# Mutating a minibinder at the edge of the OsmC sheet

The starting design was a 70-residue minibinder modelled against the bacterial osmotically inducible protein OsmC.

Target sequence: MSKYPMFFKARAESLSGIQTPWDSKPMSVDAGLQMAIPAEFEGPGGGFSPEDLYVMALQNCFVATFKVFAEKSRLAYESLRVESELTVDRDEAGRPWMARCVFAVYLEGCVQIENAKRILARTSENCMILNSVKTEKVFEFHVS

Starting binder sequence: SYTFRIVNRHVPDEDDPNMIVRTVTVRRPDDDGDGVKVSRGTVVRTKNGARIISSDDDEEVLSLARALLQ

In silico complex, binder last:
């Protein structure tokens, strides 16, 4: 029996208006997020923006994929931290888009340094969410 | 400040609109100096698979570029 296709469901619900925050949640978790248009796009700010969720999906894809590859390779490590910056910029036609995302990746507590570097590189190649977007991805790896 | 860096870019091509170019950069201290040696390799992924298209003669860069083929 194939596990594909898989389905992930979510909802978003808002009253009218740019200044109105709204609610969004995955159907698998009994917890949600208060969303808001960011101030950069003339919204109220103070909630999760679509841009926040975009960068969070990308960085957490890396975290999840790394954890799987590290266990399969029996790579011992103490912690992984990812700090990310998304740049929204204009394309050549002047249209805004998710142009670039920088991921500062900190892997600490490894003895197998060379294996750790290879697993990090494989992770960057094999994250399905990262591979599903055109955004330029820059990974800055710190291994100690 | 980083140990190594990978840049992943979607580069549309006439033969493959989903071509991806990955550049690996490794920085390390120069021998006996305060300088920094920088070595690079480039991997291209198309519908037909991935291949290393250029690489400095550096064992670490080659090892990391090979990891990107997997």
């Amino acid at each position: 029996m194939s596990k594909y296709p898989m389905f992930f469901k979510a909802r978003a619900e808002s009253l009218s208006g740019i200044q109105t925050p709204w609610d969004s949640k995955p159907m698998s978790v009994d917890a949600g997020l208060q969303m808001a248009i960011p101030a950069e796009f003339e919204g109220p700010g103070g909630g999760f923006s679509p841009e926040d969720l975009y960068v969070m999906a990308l960085q957490n894809c890396f975290v999840a994929t790394f954890k799987v590859f590290a266990e399969k390779s029996r790579l011992a490590y103490e912690s992984l931290r990812v700090e990310s910056e998304l740049t929204v910029d204009r394309d050549e036609a002047g249209r805004p888009w998710m142009a670039r995302c920088v991921f500062a990746v900190y892997l600490e507590g490894c003895v197998q340094i060379e294996n750790a570097k290879r697993i990090l590189a494989r992770t960057s190649e094999n994250c399905m969410i990262l591979n599903s977007v055109k955004t330029e991805k820059v990974f800055e790896f710190h291994v100690s | 400040s980083y140990t190594f860096r990978i840049v992943n870019r979607h580069v549309p091509d006439e033969d493959d609109p989903n071509m991806i170019v990955r550049t690996v950069t490794v920085r390390r201290p120069d021998d006996d100096g305060d300088g920094v040696k920088v070595s690079r390799g480039t991997v291209v992924r198309t519908k037909n698979g991935a291949r290393i298209i250029s690489s400095d003669d550096d064992e670490e860069v080659l090892s990391l570029a090979r990891a990107l083929l997997q």

All structures and binding effects described here came from computed models of the interface, and none was measured.

The binder laid its first strand along the target strand running from Glu136 to Ser144. Binder Thr3 and Phe4 made backbone hydrogen bonds with target Phe141, Ile6 with Phe139, and Asn8 with Lys137. The binder's helix lay against the neighboring target helix, touching Lys117, Arg118 and Ala121, while binder Arg22 and Arg45 formed salt bridges with target Glu125.

Each design was compared with the reference, meaning the best design up to that point, initially the starting one. All mutations were in the binder, and residues numbered 100 or higher belong to the target.

## Ile6Met/Leu64Glu

Ile6Met/Leu64Glu was computed to be strongly unfavorable. In the reference, Ile6 rested against target Ala121, Phe139 and Phe141, and Leu64 on the binder's helix lay against Lys117. The mutant could not be placed reliably, so its contacts were unknown. Both a flexible methionine and a charged glutamate could have disturbed this largely nonpolar packing.

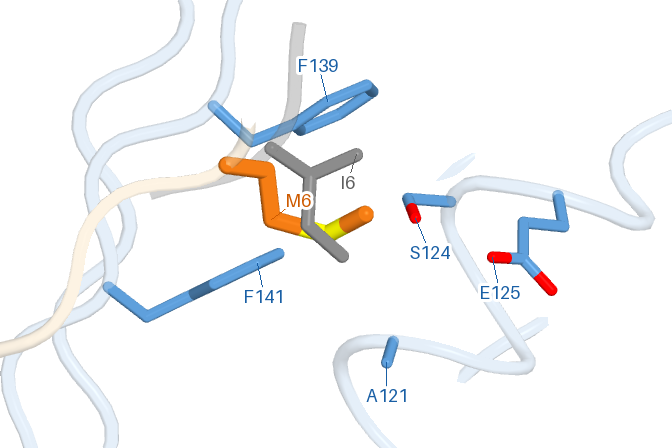
Ile6Met is shown near Ala121, Phe139 and Phe141, with the old side chain gray, the new one orange and target residues blue. Each close-up shows one of several predicted models, with close polar atoms joined by dashes; only those that persist from model to model count as bonds in the text.

## Tyr2Lys/Glu60Phe

The pair Tyr2Lys/Glu60Phe was also computed to be very unfavorable. Tyr2 had touched target Glu140, and Glu60 had formed a salt bridge with Lys117. No dependable binding mode emerged. Removing an acid and adding a base near Lys117 may have been a poor electrostatic match, although the two effects could not be separated.

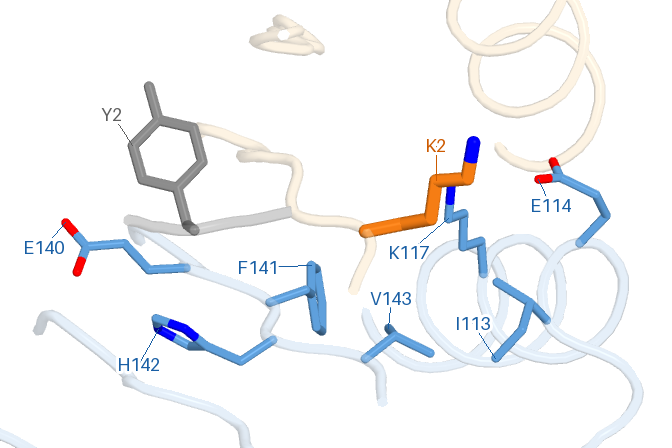
Tyr2Lys is shown near Lys117, Glu140 and Val143, with the variant laid onto the earlier design's pose.

## Phe4Ile

On its own, Phe4Ile was computed to be strongly unfavorable. Phe4 had reached target Lys117, Leu120 and Phe141. Isoleucine kept the backbone pairing and the packing against Lys117 and Phe141, but fell short of Leu120. Nearby, binder Tyr2 moved from Glu140 to Lys117, and Thr3 lost its hydrogen bonds to Phe141. The smaller, branched side chain probably filled the space between the target's helix and strand less well than a ring.

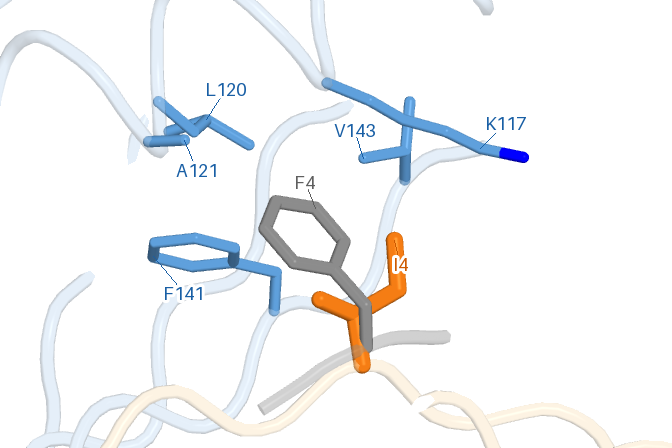
Phe4Ile is shown with target Lys117, Leu120 and Phe141.

## Ile6Tyr/Ala67Asp

A large unfavorable effect was computed for Ile6Tyr/Ala67Asp, and its position on the target was uncertain. Ala67 had rested against target Arg118, a plausible partner for aspartate. Tyrosine, however, brought bulk and a hydroxyl group to the nonpolar site of Ile6. Crowding there was a possible cause, but the aspartate may also have contributed.

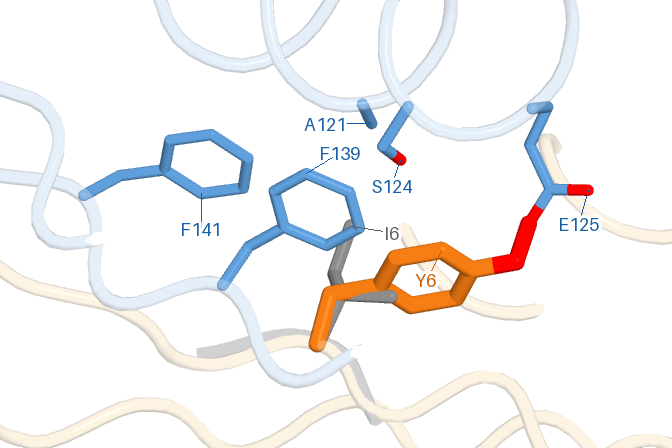
Ile6Tyr is shown with target Ala121, Ser124, Phe139 and Phe141.

## Glu60Asp

Shortening a helix side chain with Glu60Asp was computed to be unfavorable. Aspartate kept the salt bridge to target Lys117 and stayed near the like-charged Glu114, but no longer packed against the lysine. Binder Arg5 also moved away from target Arg100. Glutamate's extra reach may have suited this position, though these small differences did not fully explain the result.

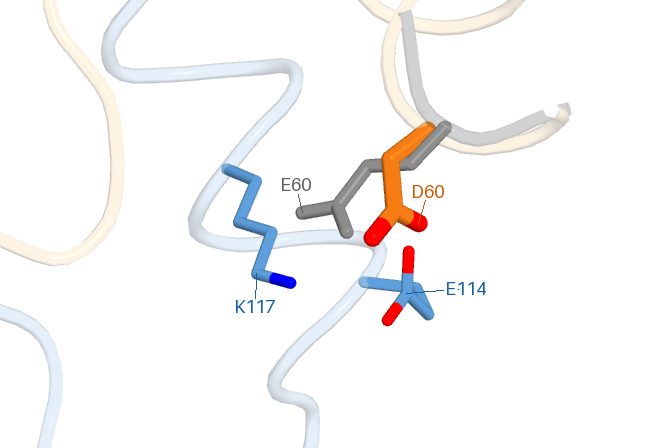
Glu60Asp is shown between target Glu114 and Lys117.

## Phe4Ile/Leu68Thr

Phe4Ile/Leu68Thr was computed to be highly unfavorable, and no trustworthy complex was obtained. Leu68 had covered target Ala121, which the smaller, more polar threonine might do less well. Since Phe4Ile had already fared badly alone, this design said little about position 68.

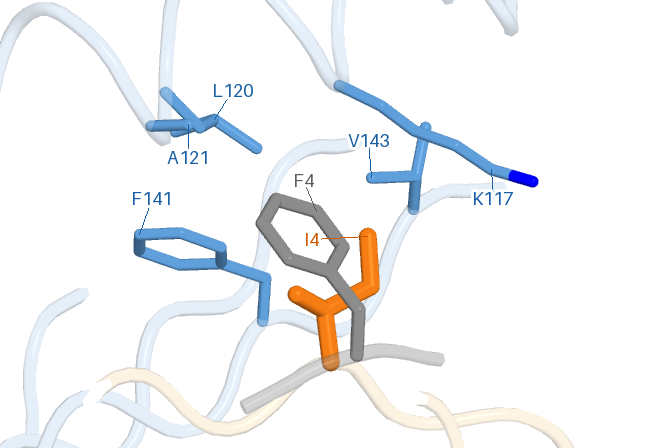
Phe4Ile is shown near target Lys117, Leu120, Ala121 and Phe141.

## Thr3Met

Thr3Met was computed to be roughly neutral, and the reference stayed unchanged. Threonine had touched target Lys117 and hydrogen-bonded to the backbone at Phe141 and Val143. Methionine kept the main-chain pairing with Phe141 and traded the other interactions for packing on Val143, while binder Glu60 lost its packing against Lys117. The new nonpolar contact may have offset these losses.

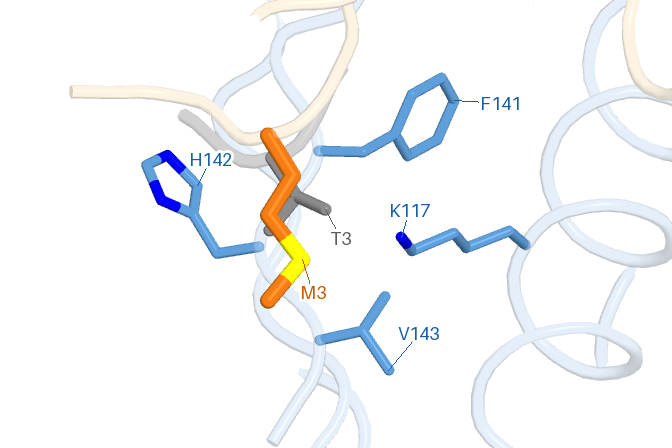
Thr3Met is shown beside target Lys117, Phe141 and Val143.

## Ile6Phe

The single mutation Ile6Phe was computed to be strongly unfavorable. The ring retained all of isoleucine's partners and additionally reached target Ser124. The start of the binder strand rearranged, however: Tyr2 left Glu140 for Lys117 and the backbone of Val143, and Thr3 lost its hydrogen bonds to Phe141. The added contact did not bring a better predicted fit, perhaps because the site was already well filled by isoleucine.

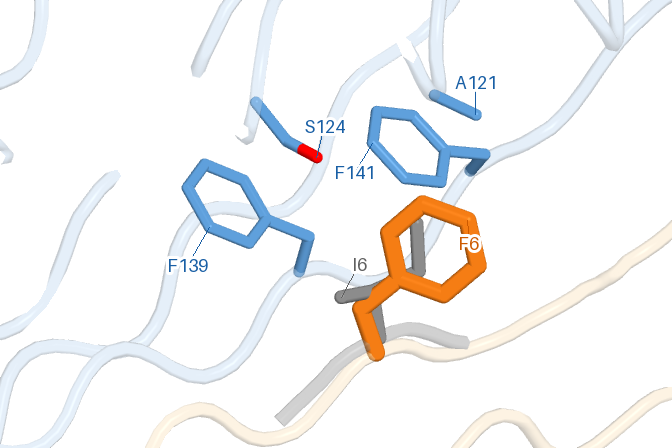
Ile6Phe is shown among target Ala121, Ser124, Phe139 and Phe141.

## Glu60Gln/Leu68Phe

Together, Glu60Gln/Leu68Phe were computed to be unfavorable. The neutral Gln60 gave up the salt bridge and only grazed target Lys117. Phe68 still covered Ala121 and extended to Glu125, while binder Asn8 and His10 gained hydrogen bonds to the backbone of Ser124 and Val133, respectively. The lost charge pair may have outweighed these gains, but a cost from the larger ring could not be excluded.

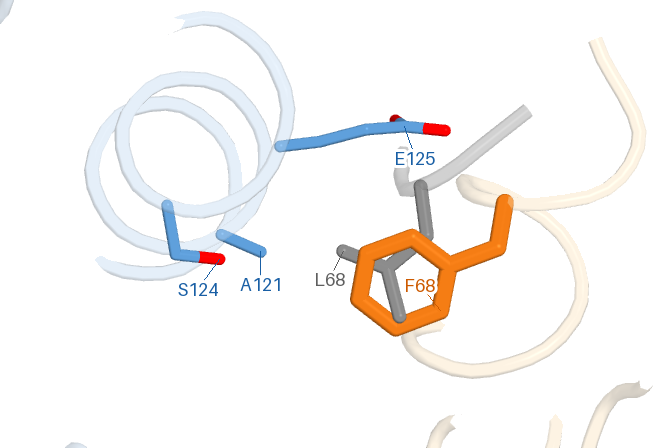
Leu68Phe is shown with target Ala121, Ser124 and Glu125.

## Arg22His/Gln70Arg

For Arg22His/Gln70Arg, the computed effect was about neutral, and neither mutation was kept. Arg22, on the binder's second strand, had formed a salt bridge with target Glu125 and a hydrogen bond with Asn131. Histidine made only a hydrogen bond to Glu125. At the binder's tip, Gln70 had rested on Arg122, whereas arginine just brushed Arg122 and Asn126. Compensation may have come from binder Arg45, which now packed against its salt-bridge partner Glu125, and from a new Asn8 hydrogen bond to the Ser124 backbone.

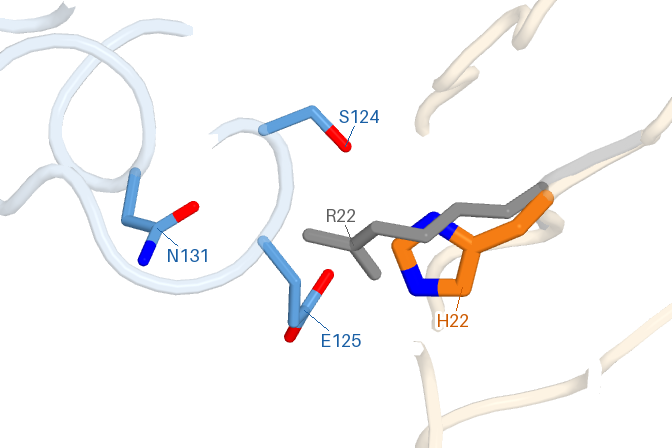
Arg22His is shown near target Ser124, Glu125 and Asn131.

## Thr3Val/Asn8Pro

Thr3Val/Asn8Pro was computed to be very unfavorable, leaving the binding mode unresolved. Valine removed the hydroxyl of Thr3, a loss that had been tolerated with methionine. Proline was the likelier culprit, because it lacks the amide hydrogen used in strand pairing and replaced a residue whose backbone had bonded to target Lys137. It was not tested alone.

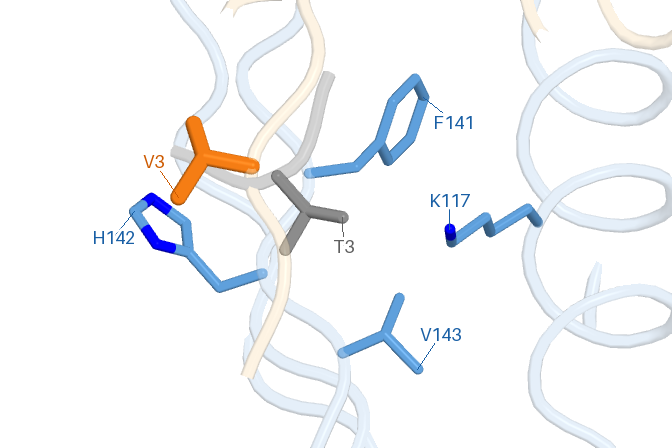
Thr3Val is shown beside target Lys117, Phe141, His142 and Val143.

## Arg9Asp

Reversing a charge with Arg9Asp was computed to be unfavorable. Arg9, on the binder's first strand, had lain against target Glu136. Aspartate still touched that residue but now placed one negative charge beside another, and binder Glu60 lost its packing on Lys117. Repulsion from Glu136 was the simplest explanation.

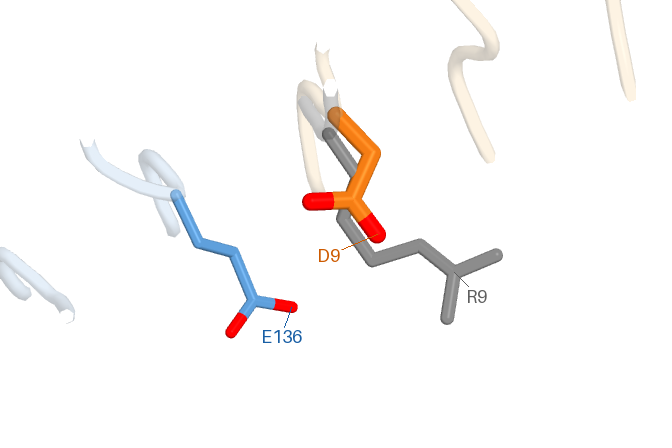
Arg9Asp is shown next to target Glu136.

## Tyr2Asp/Ser63Asp

Tyr2Asp/Ser63Asp was computed to be favorable and became the new reference. Where Tyr2 had touched target Glu140, Asp2 lay against Ile113 and Lys117, formed a salt bridge with the lysine and paired with the backbone of Val143. On the binder's helix, Ser63 had scarcely reached Arg118, whereas Asp63 packed against it and formed a salt bridge.

There were apparent costs: Asp2 sat near the like-charged Glu114, and binder Thr3 exchanged its hydrogen bonds to Phe141 and Val143 for packing on His142. Matching the target helix's positive charges probably outweighed them, though neither aspartate could be credited individually. Because Thr3 had also lost its Phe141 bonds with Phe4Ile and Ile6Phe, that loss alone was unlikely to explain those outcomes.

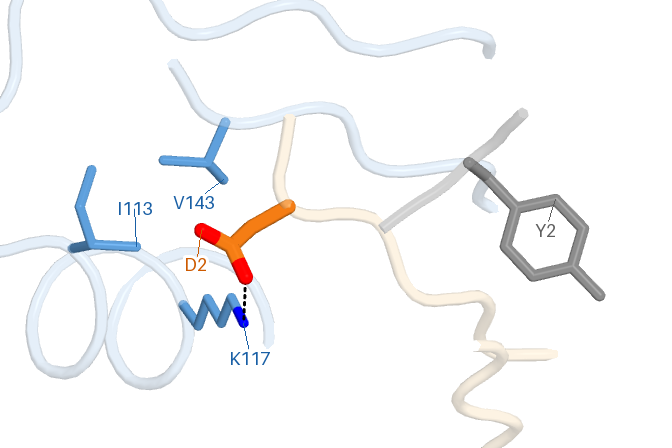
Tyr2Asp is shown with target Ile113, Lys117 and Val143, with the old binder laid onto the new pose.

## Ile6Glu/Leu64Val

Added to the new reference, Ile6Glu/Leu64Val was computed to be strongly unfavorable, with no reliable placement on the target. Glutamate put a charge where Ile6 had met Ala121, Phe139 and Phe141, and valine shortened the side chain that had lain against Lys117. Burying an acid among nonpolar groups is usually costly, but valine's poor helix propensity may have mattered too.

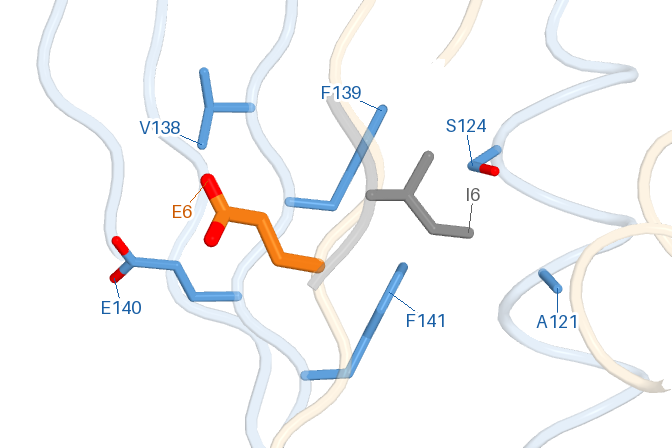
Ile6Glu is shown near target Ala121, Phe139 and Phe141, with the variant laid onto the earlier design's pose.

## Ala67Arg

The computed effect of Ala67Arg was large and unfavorable. Like alanine, arginine touched target Arg118, but it brought a bulky, positively charged group up against another. Binder Ser1 gained a distant contact with Ser144. Repulsion, perhaps with crowding, was the likely cost on this basic face of the target helix.

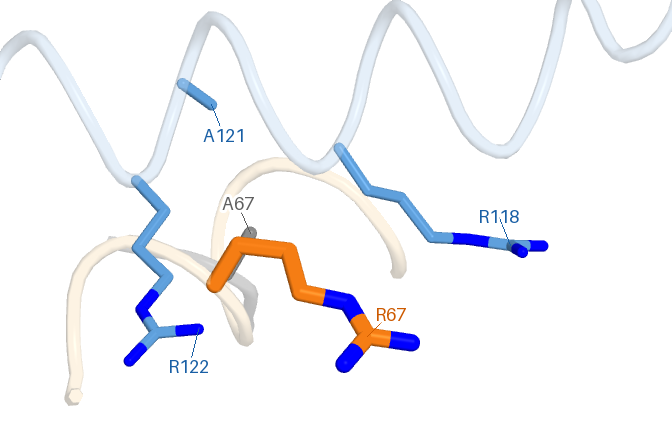
Ala67Arg is shown facing target Arg118, Ala121 and Arg122.

## Asn8Glu

Asn8Glu was computed to be favorable and was carried forward. Glutamate preserved asparagine's backbone pairing and packing with target Lys137 and added a salt bridge to it. Binder Leu68 also gained contact with Glu125. The benefit probably came from adding a complementary charge while leaving the strand pairing intact.

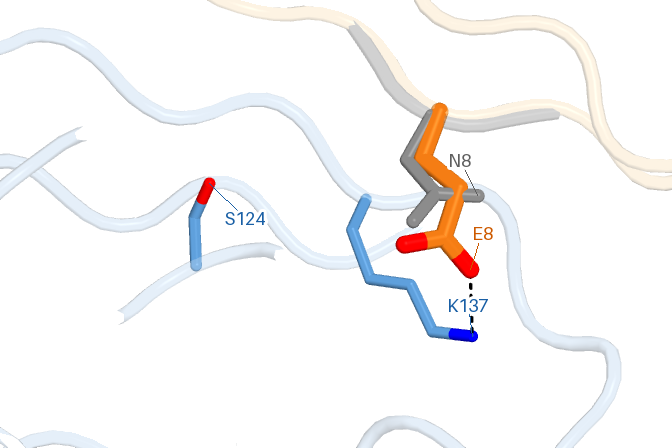
Asn8Glu is shown with target Ser124 and Lys137.

## The resulting design

The best design carried Tyr2Asp/Asn8Glu/Ser63Asp. It was computed to be much more favorable than the starting design, and its interface was modelled with confidence.

Final binder sequence: SDTFRIVERHVPDEDDPNMIVRTVTVRRPDDDGDGVKVSRGTVVRTKNGARIISSDDDEEVLDLARALLQ

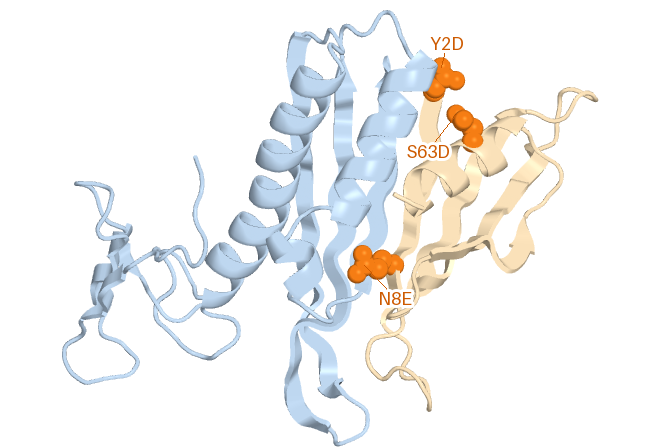
The final complex is shown with the target pale blue, the binder pale orange and the side chains that differ from the start as orange spheres.

## What the predictions favored against OsmC

The predictions favored a binder strand paired with the backbone of target Lys137, Phe139, Phe141 and Val143, anchored by an aromatic Phe4 and a compact, nonpolar Ile6. Every design that altered either anchor was computed to be strongly unfavorable. Binder Leu64 and Leu68 added packing against the target helix, though their individual importance was not isolated.

Around this core, the models favored acids facing the target's basic residues: Asp2 and Glu60 at Lys117, Asp63 at Arg118, and Glu8 at Lys137. Glutamate did better than aspartate at position 60. The target's acids were met by binder arginines, with Arg5 at Glu140, Arg9 at Glu136, and Arg22 and Arg45 at Glu125. Positions 3, 22 and 70 appeared more tolerant of change.

The predictions argued against shrinking Phe4, enlarging Ile6, placing an acid beside target Glu136, or putting a large basic residue against Arg118. With less certainty, since these came in paired mutations, they also discouraged a charge at position 6 and proline within the paired strand.